# Minibinder mutations at a helical surface of a Rhodospirillaceae ferredoxin

Target, a ferredoxin from Rhodospirillaceae: MTDRAIYPADLATACTKKAGQKYQPSNGTEGWCFIEAWCVDCARDAAHRADPALGDGCAILATTMALRVDDEDYPIEWQFGPDGQPRCTAFTAEGMPERCHHTDDLFGGGS

Starting design, a 71-residue minibinder: QHHLAFFKRQLRVLKKVYGEGVDEKEVERLYEIALEELKEIAERKSPYEAWNPMAEVLREFYEEVLEVRRR

In silico complex, binder last:
């Protein structure tokens, strides 16, 4: 639940009143922390991981890099959560591979 | 080095998202200028120092594409 938390507990507590408000990292260090915590594991970055040269990344991420939080089009998906931690509401865990073999139980029984 | 690749990727996505239906030749010209600016920043600055200047390159590209769209 908080395994993707990027704020210390006291800062998160101070931000609980901002729940649902748009979030933009205050500096590059915070920006990298958020990206490492959310975007690098997100299914919306999967095309890039499959083909780093041609695969596109997440449009939400690219837009947050170009816009300011007070722009009307700034993505609402980057927001403060109920616990005061920044989150991406569009996050879709890169699940175990969509094509993972499901066969361990099936084949493992043969030993 | 990976920070340059990261911002280049964001620039490519922005071109796709905001360049759709805009003068393709102008968008390509703006894209190439922005790409060179990202490369110059990567040569001069550490990853920490590069974040804000590179984000500014992305914003300038975005604003310039919107200007072309208004023409």
């Amino acid at each position: 639940m908080t395994d993707r938390a990027i704020y210390p507990a006291d800062l998160a507590t101070a931000c609980t009143k901002k729940a649902g408000q748009k979030y933009q990292p205050s500096n590059g260090t915070e920006g990298w922390c958020f990206i490492e915590a959310w975007c690098v594991d997100c299914a919306r970055d999967a095309a890039h991981r499959a083909d780093p040269a041609l695969g596109d990344g997440c449009a939400i991420l690219a837009t947050t890099m170009a816009l300011r939080v007070d722009d009307e089009d700034y993505p609402i998906e980057w927001q403060f959560g109920p616990d005061g931690q920044p989150r991406c509401t569009a996050f879709t865990a890169e699940g175990m591979p969509e094509r993972c073999h499901h066969t361990d139980d099936l084949f493992g029984g043969g030993s | 080095q990976h920070h340059l690749a990261f911002f280049k990727r964001q620039l490519r996505v922005l071109k796709k998202v905001y360049g759709e239906g805009v003068d393709e030749k102008e968008v390509e010209r703006l894209y190439e200028i922005a790409l060179e600016e990202l490369k110059e920043i990567a040569e001069r600055k550490s990853p920490y120092e590069a974040w804000n200047p590179m984000a500014e390159v992305l914003r300038e590209f975005y604003e310039e594409v919107l200007e072309v769209r208004r023409r």

The target site combined a helical, largely nonpolar patch (Gly28, Trp32, Ile35, Leu61, Ala62, Met65 and Ala66) with a polar rim that included His48, Asp56 and Arg68. The starting binder met it with helices 1 and 3. All structures were computed models of the target with the binder, and all binding outcomes were predicted from them rather than measured.

## The nonpolar patch and its charged rim

Carrying V13F, W51V and A55M, the first candidate was predicted to bind far worse than the starting design. Binder Val13 had rested on target Gly57, Ala59 and Ala62, while binder Ala55 only grazed target Met65. Binder Trp51 had spanned target Gly28, Gly31, Trp32, Ile35 and Met65, a surface that valine is probably too small to cover. The candidate could not be placed reliably on the target, and no single mutation could be blamed.

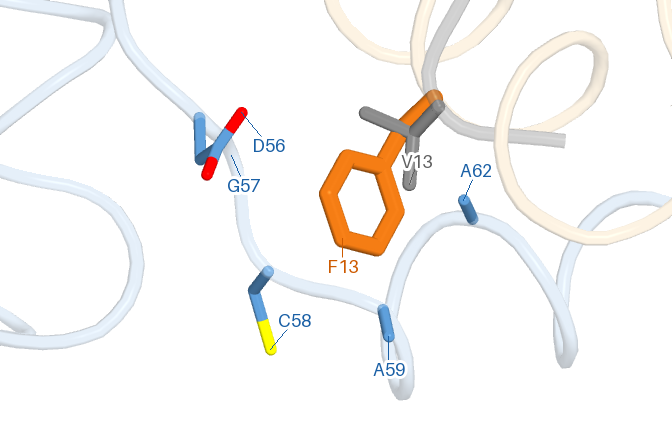
V13F near target Gly57, Ala59 and Ala62, with the old side chain in gray, the new one in orange and target residues in blue. In every panel, a dashed line is a polar contact in that particular model; some don't hold up in repeat predictions, and the text doesn't count them.

With A5P and Y62R, predicted affinity improved over the starting design. Binder position 5 made no lasting contact as either alanine or proline. Binder Tyr62 had packed against target Leu67, and arginine reached both Leu67 and Ala66. Its long, flexible chain may suit this edge of the patch, although its effect was not separated from that of the proline. Both mutations were carried forward.

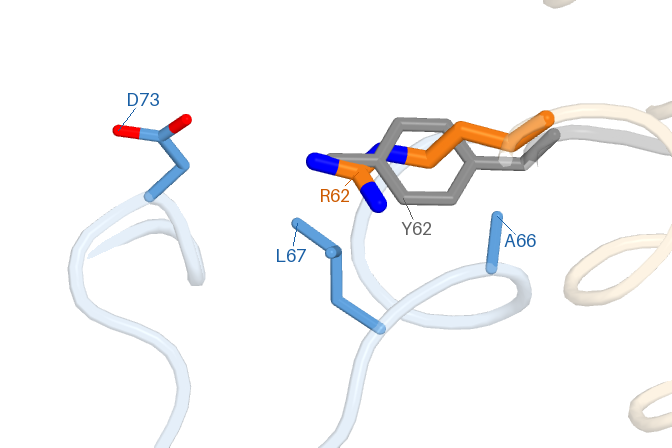
Y62R beside target Ala66, Leu67 and Asp73.

The combination of R9H and L58K greatly weakened the predicted interaction relative to the best design so far. Binder Arg9 had formed a salt bridge with target Asp45 and a hydrogen bond to His48. In the candidate, which bound in a different orientation, histidine lay on target Ala59 and Ala62 instead. Binder Lys58 traded leucine's packing on target Met65 and Ala66 for a hydrogen bond to the Met65 backbone, plausibly a poor exchange on a nonpolar surface.

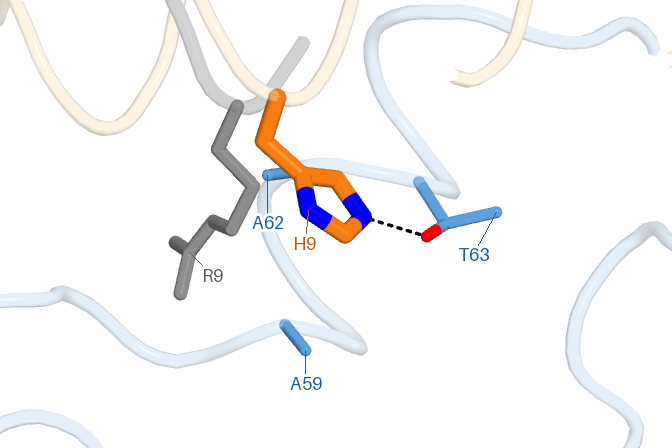
R9H with target Ala59, Ala62 and Thr63, the two binders superposed.

V13H with R59W was flagged for a large predicted loss of affinity against the best design so far. Histidine put a polar ring where binder Val13 had met small target residues. Tryptophan replaced binder Arg59, which had packed on target Ala66 and Arg68 despite sharing the latter's charge. Either ring may have fitted badly, but no dependable model of the complex emerged to show which.

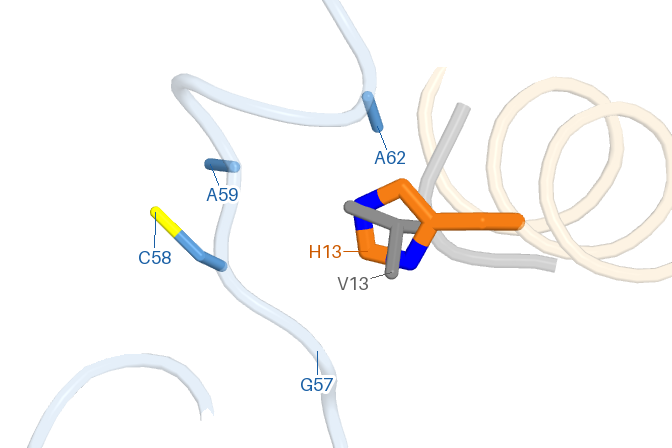
V13H near target Gly57, Ala59 and Ala62.

Carrying R9T and R59V, the binder was predicted to bind better than the best design so far. Binder Thr9 gave up the salt bridge to target Asp45 but still packed against His48 and hydrogen-bonded to it. Binder Val59 kept the contact with target Ala66 and removed a positive charge from beside Arg68. Relief of that repulsion was a plausible source of the gain, which came even though binder Trp51 lost contact with target Gly31. Both mutations were kept.

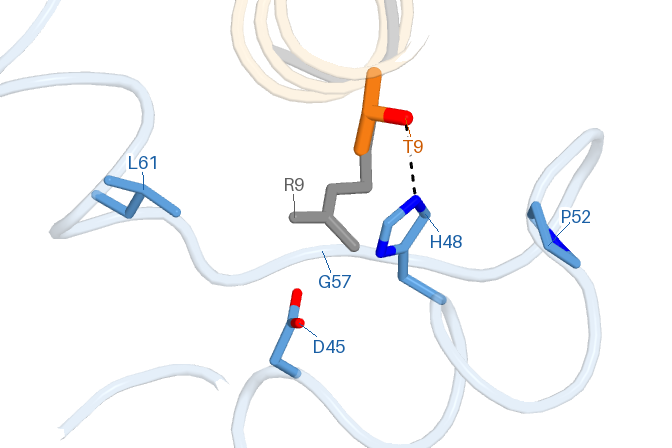
R9T with target Asp45, His48 and Pro52.

## Around target Met65 and the Asp56 loop

With E49D and A55K, predicted affinity stayed about level with the best design so far. Binder position 49 had no stable contact in either form, while Lys55 packed on target Met65, which alanine had barely reached. Binder Phe7, Pro47 and Tyr48 gained contacts around target Trp32 and Thr29, and binder Phe6 lost its contact with Met65. The rearrangement brought no clear benefit, and neither mutation was retained.

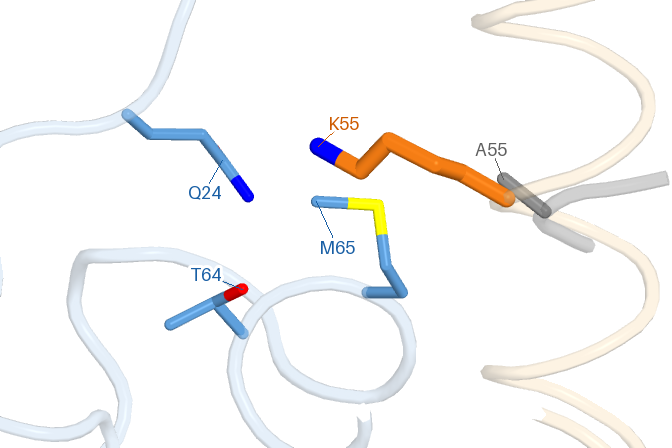
A55K beside target Gln24, Thr64 and Met65.

Together, R12K, K16F and R62P sharply weakened the predicted interaction compared with the best design so far, leaving no credible bound arrangement. Binder Arg12 had only brushed target Pro52 and Ala53. Binder Lys16, however, had formed a salt bridge with target Asp56, and binder Arg62 had by then paired with target Asp73 as well as packing on Ala66 and Leu67. Neither replacement could supply those charges, and proline may also have disrupted helix 3.

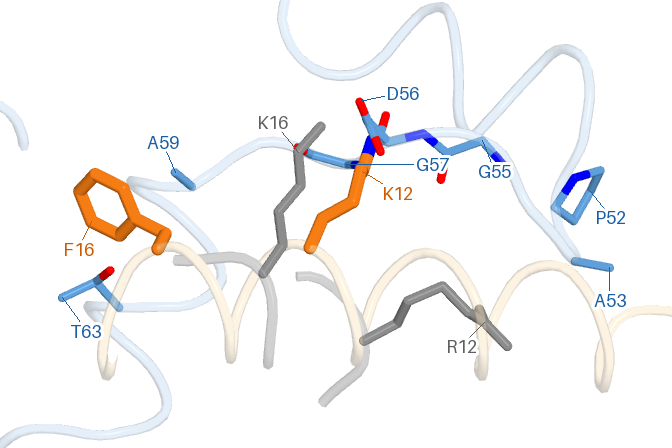
R12K and K16F near target Pro52, Ala53 and Asp56, overlaid on the earlier design's pose.

L14I with W51V signalled a large drop in predicted affinity from the best design so far. Binder Leu14 had packed on target Ala62 and Ala66, and isoleucine branches closer to the backbone, which could alter that fit. Valine removed the broad ring that binder Trp51 laid against target Gly28, Trp32 and Met65. As in the earlier candidate with W51V, the binding mode was unresolved, suggesting a need for the larger side chain.

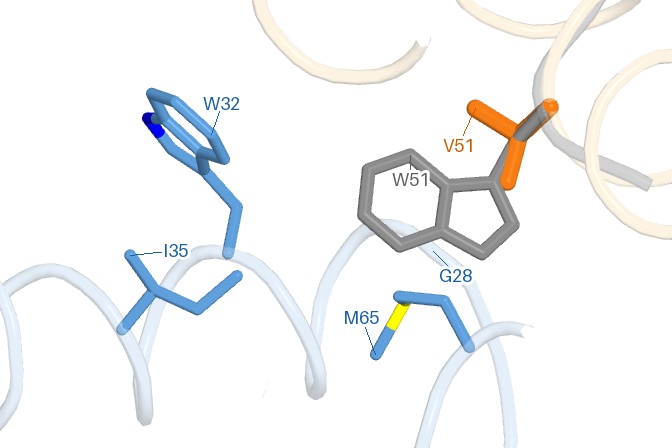
W51V with target Gly28, Trp32, Ile35 and Met65, overlaid on the earlier design's pose.

Carrying Q10E and L14N, the binder was expected to bind far worse than the best design so far. Binder Gln10 had lain against target Leu61 and Ala62, next to binder Leu14 on Ala62 and Ala66. The mutations brought a charge and a polar amide to this nonpolar stretch, where shedding water would probably be costly. No trustworthy placement was obtained to confirm this.

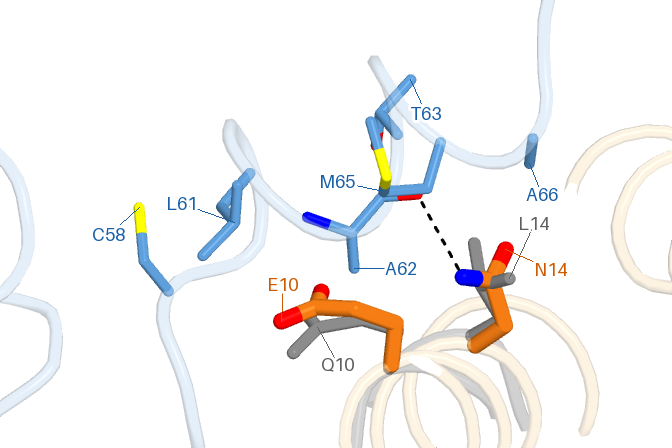
Q10E and L14N facing target Leu61, Ala62, Met65 and Ala66.

With Q10S, R12W and V59Y, predicted affinity fell far below that of the best design so far. Binder Ser10 hydrogen-bonded to the backbone of target Ala62 in place of glutamine's packing, Trp12 found no steady partner, and Tyr59 grazed target Met65 instead of resting on Ala66. The binder shifted, taking its Phe6 off target Trp32 and Ile35 and breaking the hydrogen bond from its Thr9 to target His48. New contacts from binder Pro5, Thr9 and Val13 apparently did not compensate.

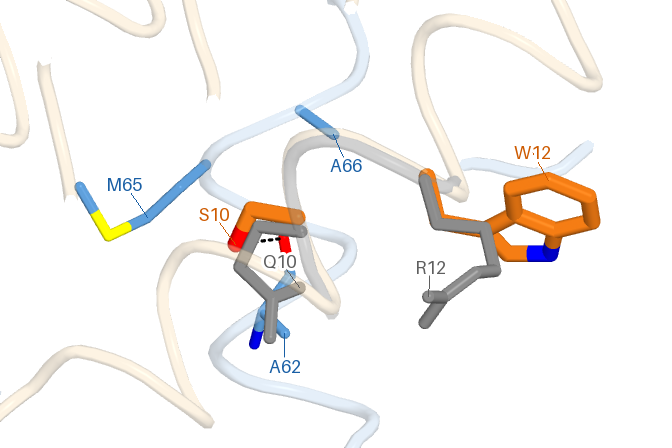
Q10S and R12W with target Ala62, Met65 and Ala66, the two binders superposed.

The main effect of R12M with W51L was a much weaker predicted interaction than in the best design so far. The candidate had no well-defined position on the target. Binder Arg12 had made only slight contact, so the loss of Trp51 was the likelier cause. Leucine is nonpolar but lacks a flat ring to lay over target Gly28 and against Trp32.

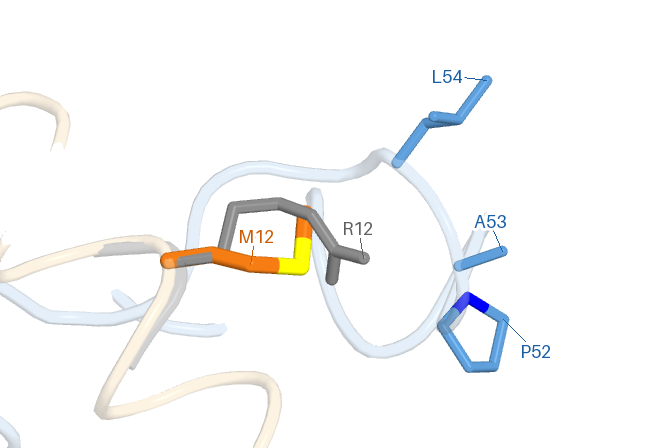
R12M near target Pro52, Ala53 and Leu54, overlaid on the earlier design's pose.

K16A with A55V was flagged for lower predicted affinity than the best design so far. Binder Ala16 lost both the packing and the salt bridge that lysine had made with target Asp56, while Val55, like alanine, scarcely reached target Met65. The missing charge pair was the simplest explanation, and a new hydrogen bond from binder Arg12 to the backbone of target Leu54 did not appear to replace it.

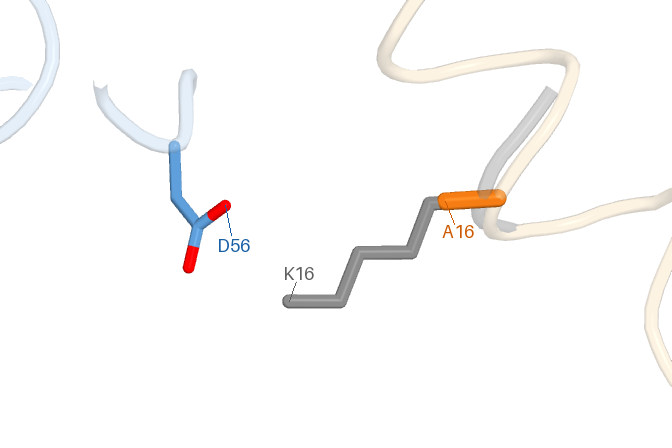
K16A beside target Asp56.

## Target Trp32 and the Ala59 to Ala66 helix

Carrying W51Y and V59R, the binder was predicted to bind far worse than the best design so far. Binder Tyr51 touched the same target residues as tryptophan had, Gly28, Trp32 and Met65, though its smaller ring may have covered them less well. Binder Arg59 still packed on target Ala66 but restored the like charge near Arg68. Either mutation, or both, could have caused the loss.

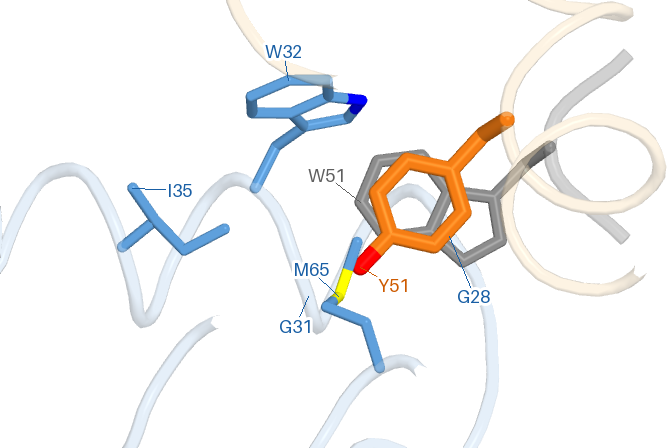
W51Y among target Gly28, Trp32, Ile35 and Met65.

With R12L and L58W, predicted affinity was greatly diminished relative to the best design so far. Leucine removed the charge of binder Arg12 from beside the target's Pro52 and Ala53 loop. Binder Leu58 had packed on target Met65 and Ala66, where tryptophan may have been too bulky. This remained an inference, because the complex could not be modelled with confidence.

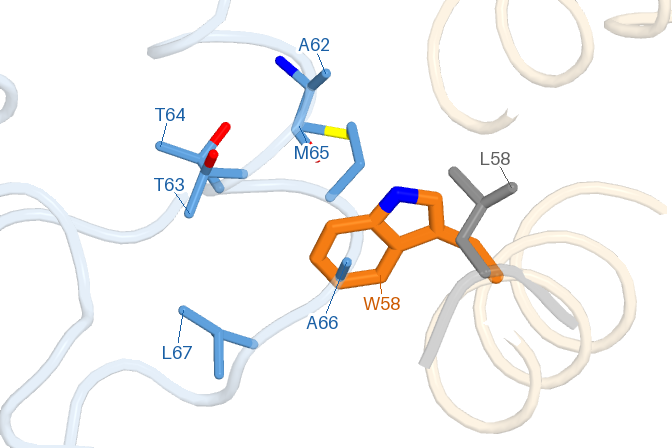
L58W with target Met65, Ala66 and Leu67, overlaid on the earlier design's pose.

In combination, H3F, V13Y and A55K greatly strengthened the predicted interaction over the best design so far. Binder Phe3 packed on target Trp32, whereas histidine had held no steady contact in the preceding design. Binder Tyr13 lay on target Ala59 and Ala62 without valine's contact to Gly57. Binder Lys55 packed along target Met65 and hydrogen-bonded to the Leu67 backbone. Binder Phe7 also reached target Trp32, and Pro5 and Thr9 engaged target Pro52, while a few contacts were lost, including the salt bridge from binder Arg62 to target Asp73.

All three mutations were carried forward. Fuller aromatic packing on target Trp32 may have helped, but the credit could not be divided, and A55K had brought no gain when paired with E49D. Tyrosine's fit also showed that ring size at binder position 13 could not by itself explain the earlier results with phenylalanine and histidine.

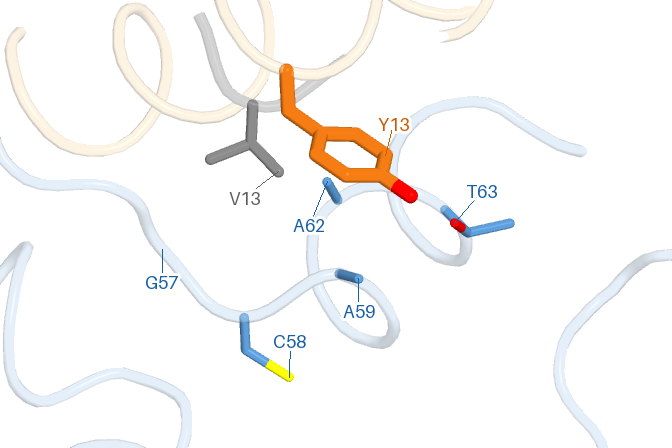
V13Y over target Gly57, Ala59, Ala62 and Thr63.

## Target Arg68 and the periphery

R44K, E63R and L66E together were flagged for a large predicted loss against the best design so far. Binder positions 44 and 66 had no lasting target contact before or after mutation. Binder Glu63 had formed a salt bridge with target Arg68, and arginine abolished it, consistent with this edge disfavoring positive charge. Contacts also shifted along helix 1, where binder Phe7 left target Trp32 and Pro5 left target Pro52.

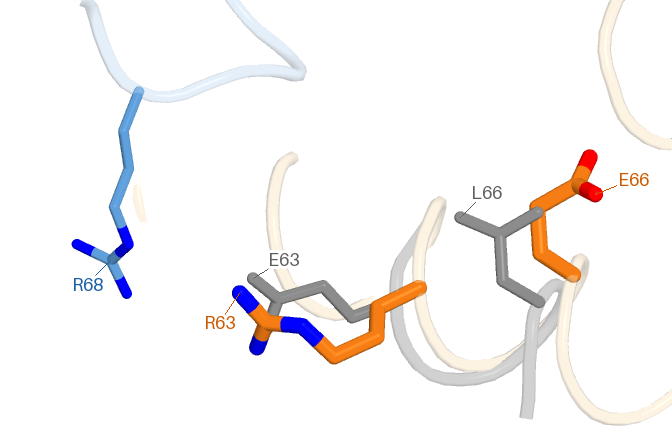
E63R and L66E with target Arg68.

Carrying E24K and V68L, the binder was predicted to bind far worse than the best design so far. Neither binder position, in helices 2 and 3 respectively, touched the target steadily in either design, so direct contacts did not explain the result. An indirect effect was possible, since helix 1 gained contacts with target Gly28 and Met65 while losing those with Pro52 and the one between binder Phe7 and target Trp32.

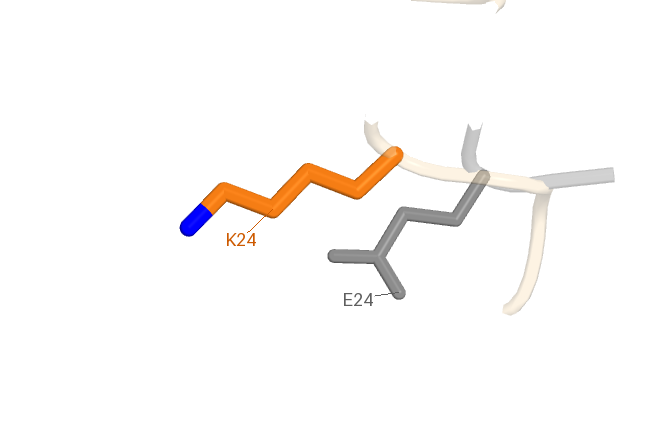
E24K, with no target residue close enough to be drawn.

With F7I and R62K, predicted affinity dropped far below that of the best design so far. Binder Phe7 had packed on target Trp32 and Met65, whereas isoleucine only skimmed Met65. Binder Lys62 kept arginine's contact with target Leu67 but not with Ala66. Binder Leu58 also lost target Ala66, and Trp51 lost target Pro25. Both substitutions seemed to thin the packing, and neither was kept.

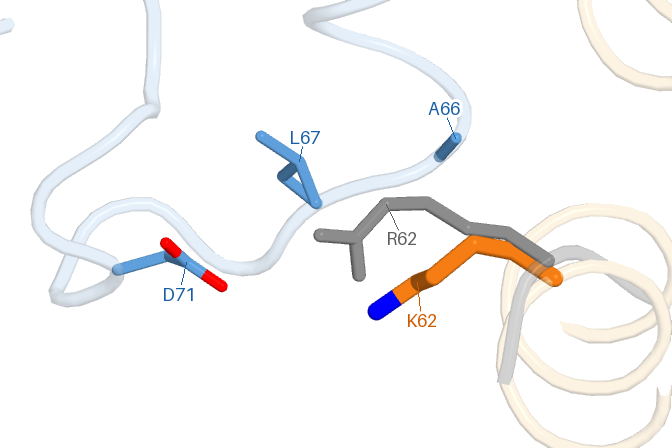
R62K beside target Ala66, Leu67 and Asp71.

## The interface as a whole

The best design overall carried H3F, A5P, R9T, V13Y, A55K, R59V and Y62R. It was predicted to bind far better than the starting design, with a confidently modelled interface.

Final design: QHFLPFFKTQLRYLKKVYGEGVDEKEVERLYEIALEELKEIAERKSPYEAWNPMKEVLVEFREEVLEVRRR

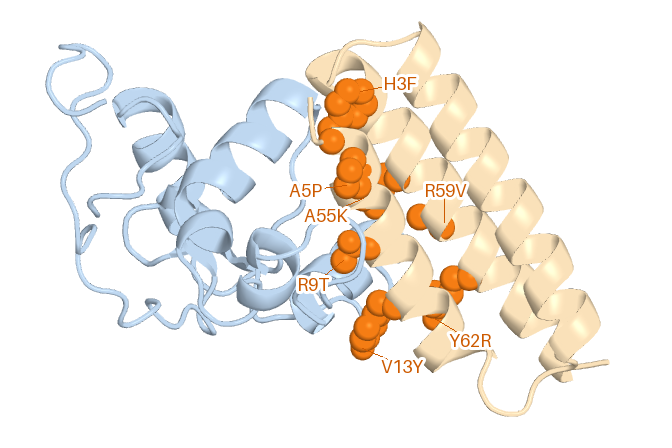
The whole final complex, with the target in pale blue, the binder in pale orange and side chains that differ from the start as orange spheres.

The predictions favored aromatic side chains around target Trp32, supplied by binder Phe3, Phe6, Phe7, Tyr48 and especially Trp51. Every candidate that replaced Trp51 fared far worse, although each also carried other mutations. Along the target's Ala59 to Ala66 helix, the models favored uncharged packing from binder Gln10, Tyr13, Leu14, Leu58 and Val59, with the long chains of Lys55 and Arg62 lying against target Met65 to Leu67.

At the rim, the favored arrangement had binder Thr9 hydrogen-bonding to target His48, binder Arg12 bonding to the backbone of target Ala53 to Gly55, and binder Glu56 and Glu63 pairing with target Arg68. The predictions argued against shrinking binder positions 7 or 51, placing charged or small polar residues at 10, 14 or 58, and putting positive charge at 59 or 63. They also gave no assurance that positions away from the interface could be changed freely.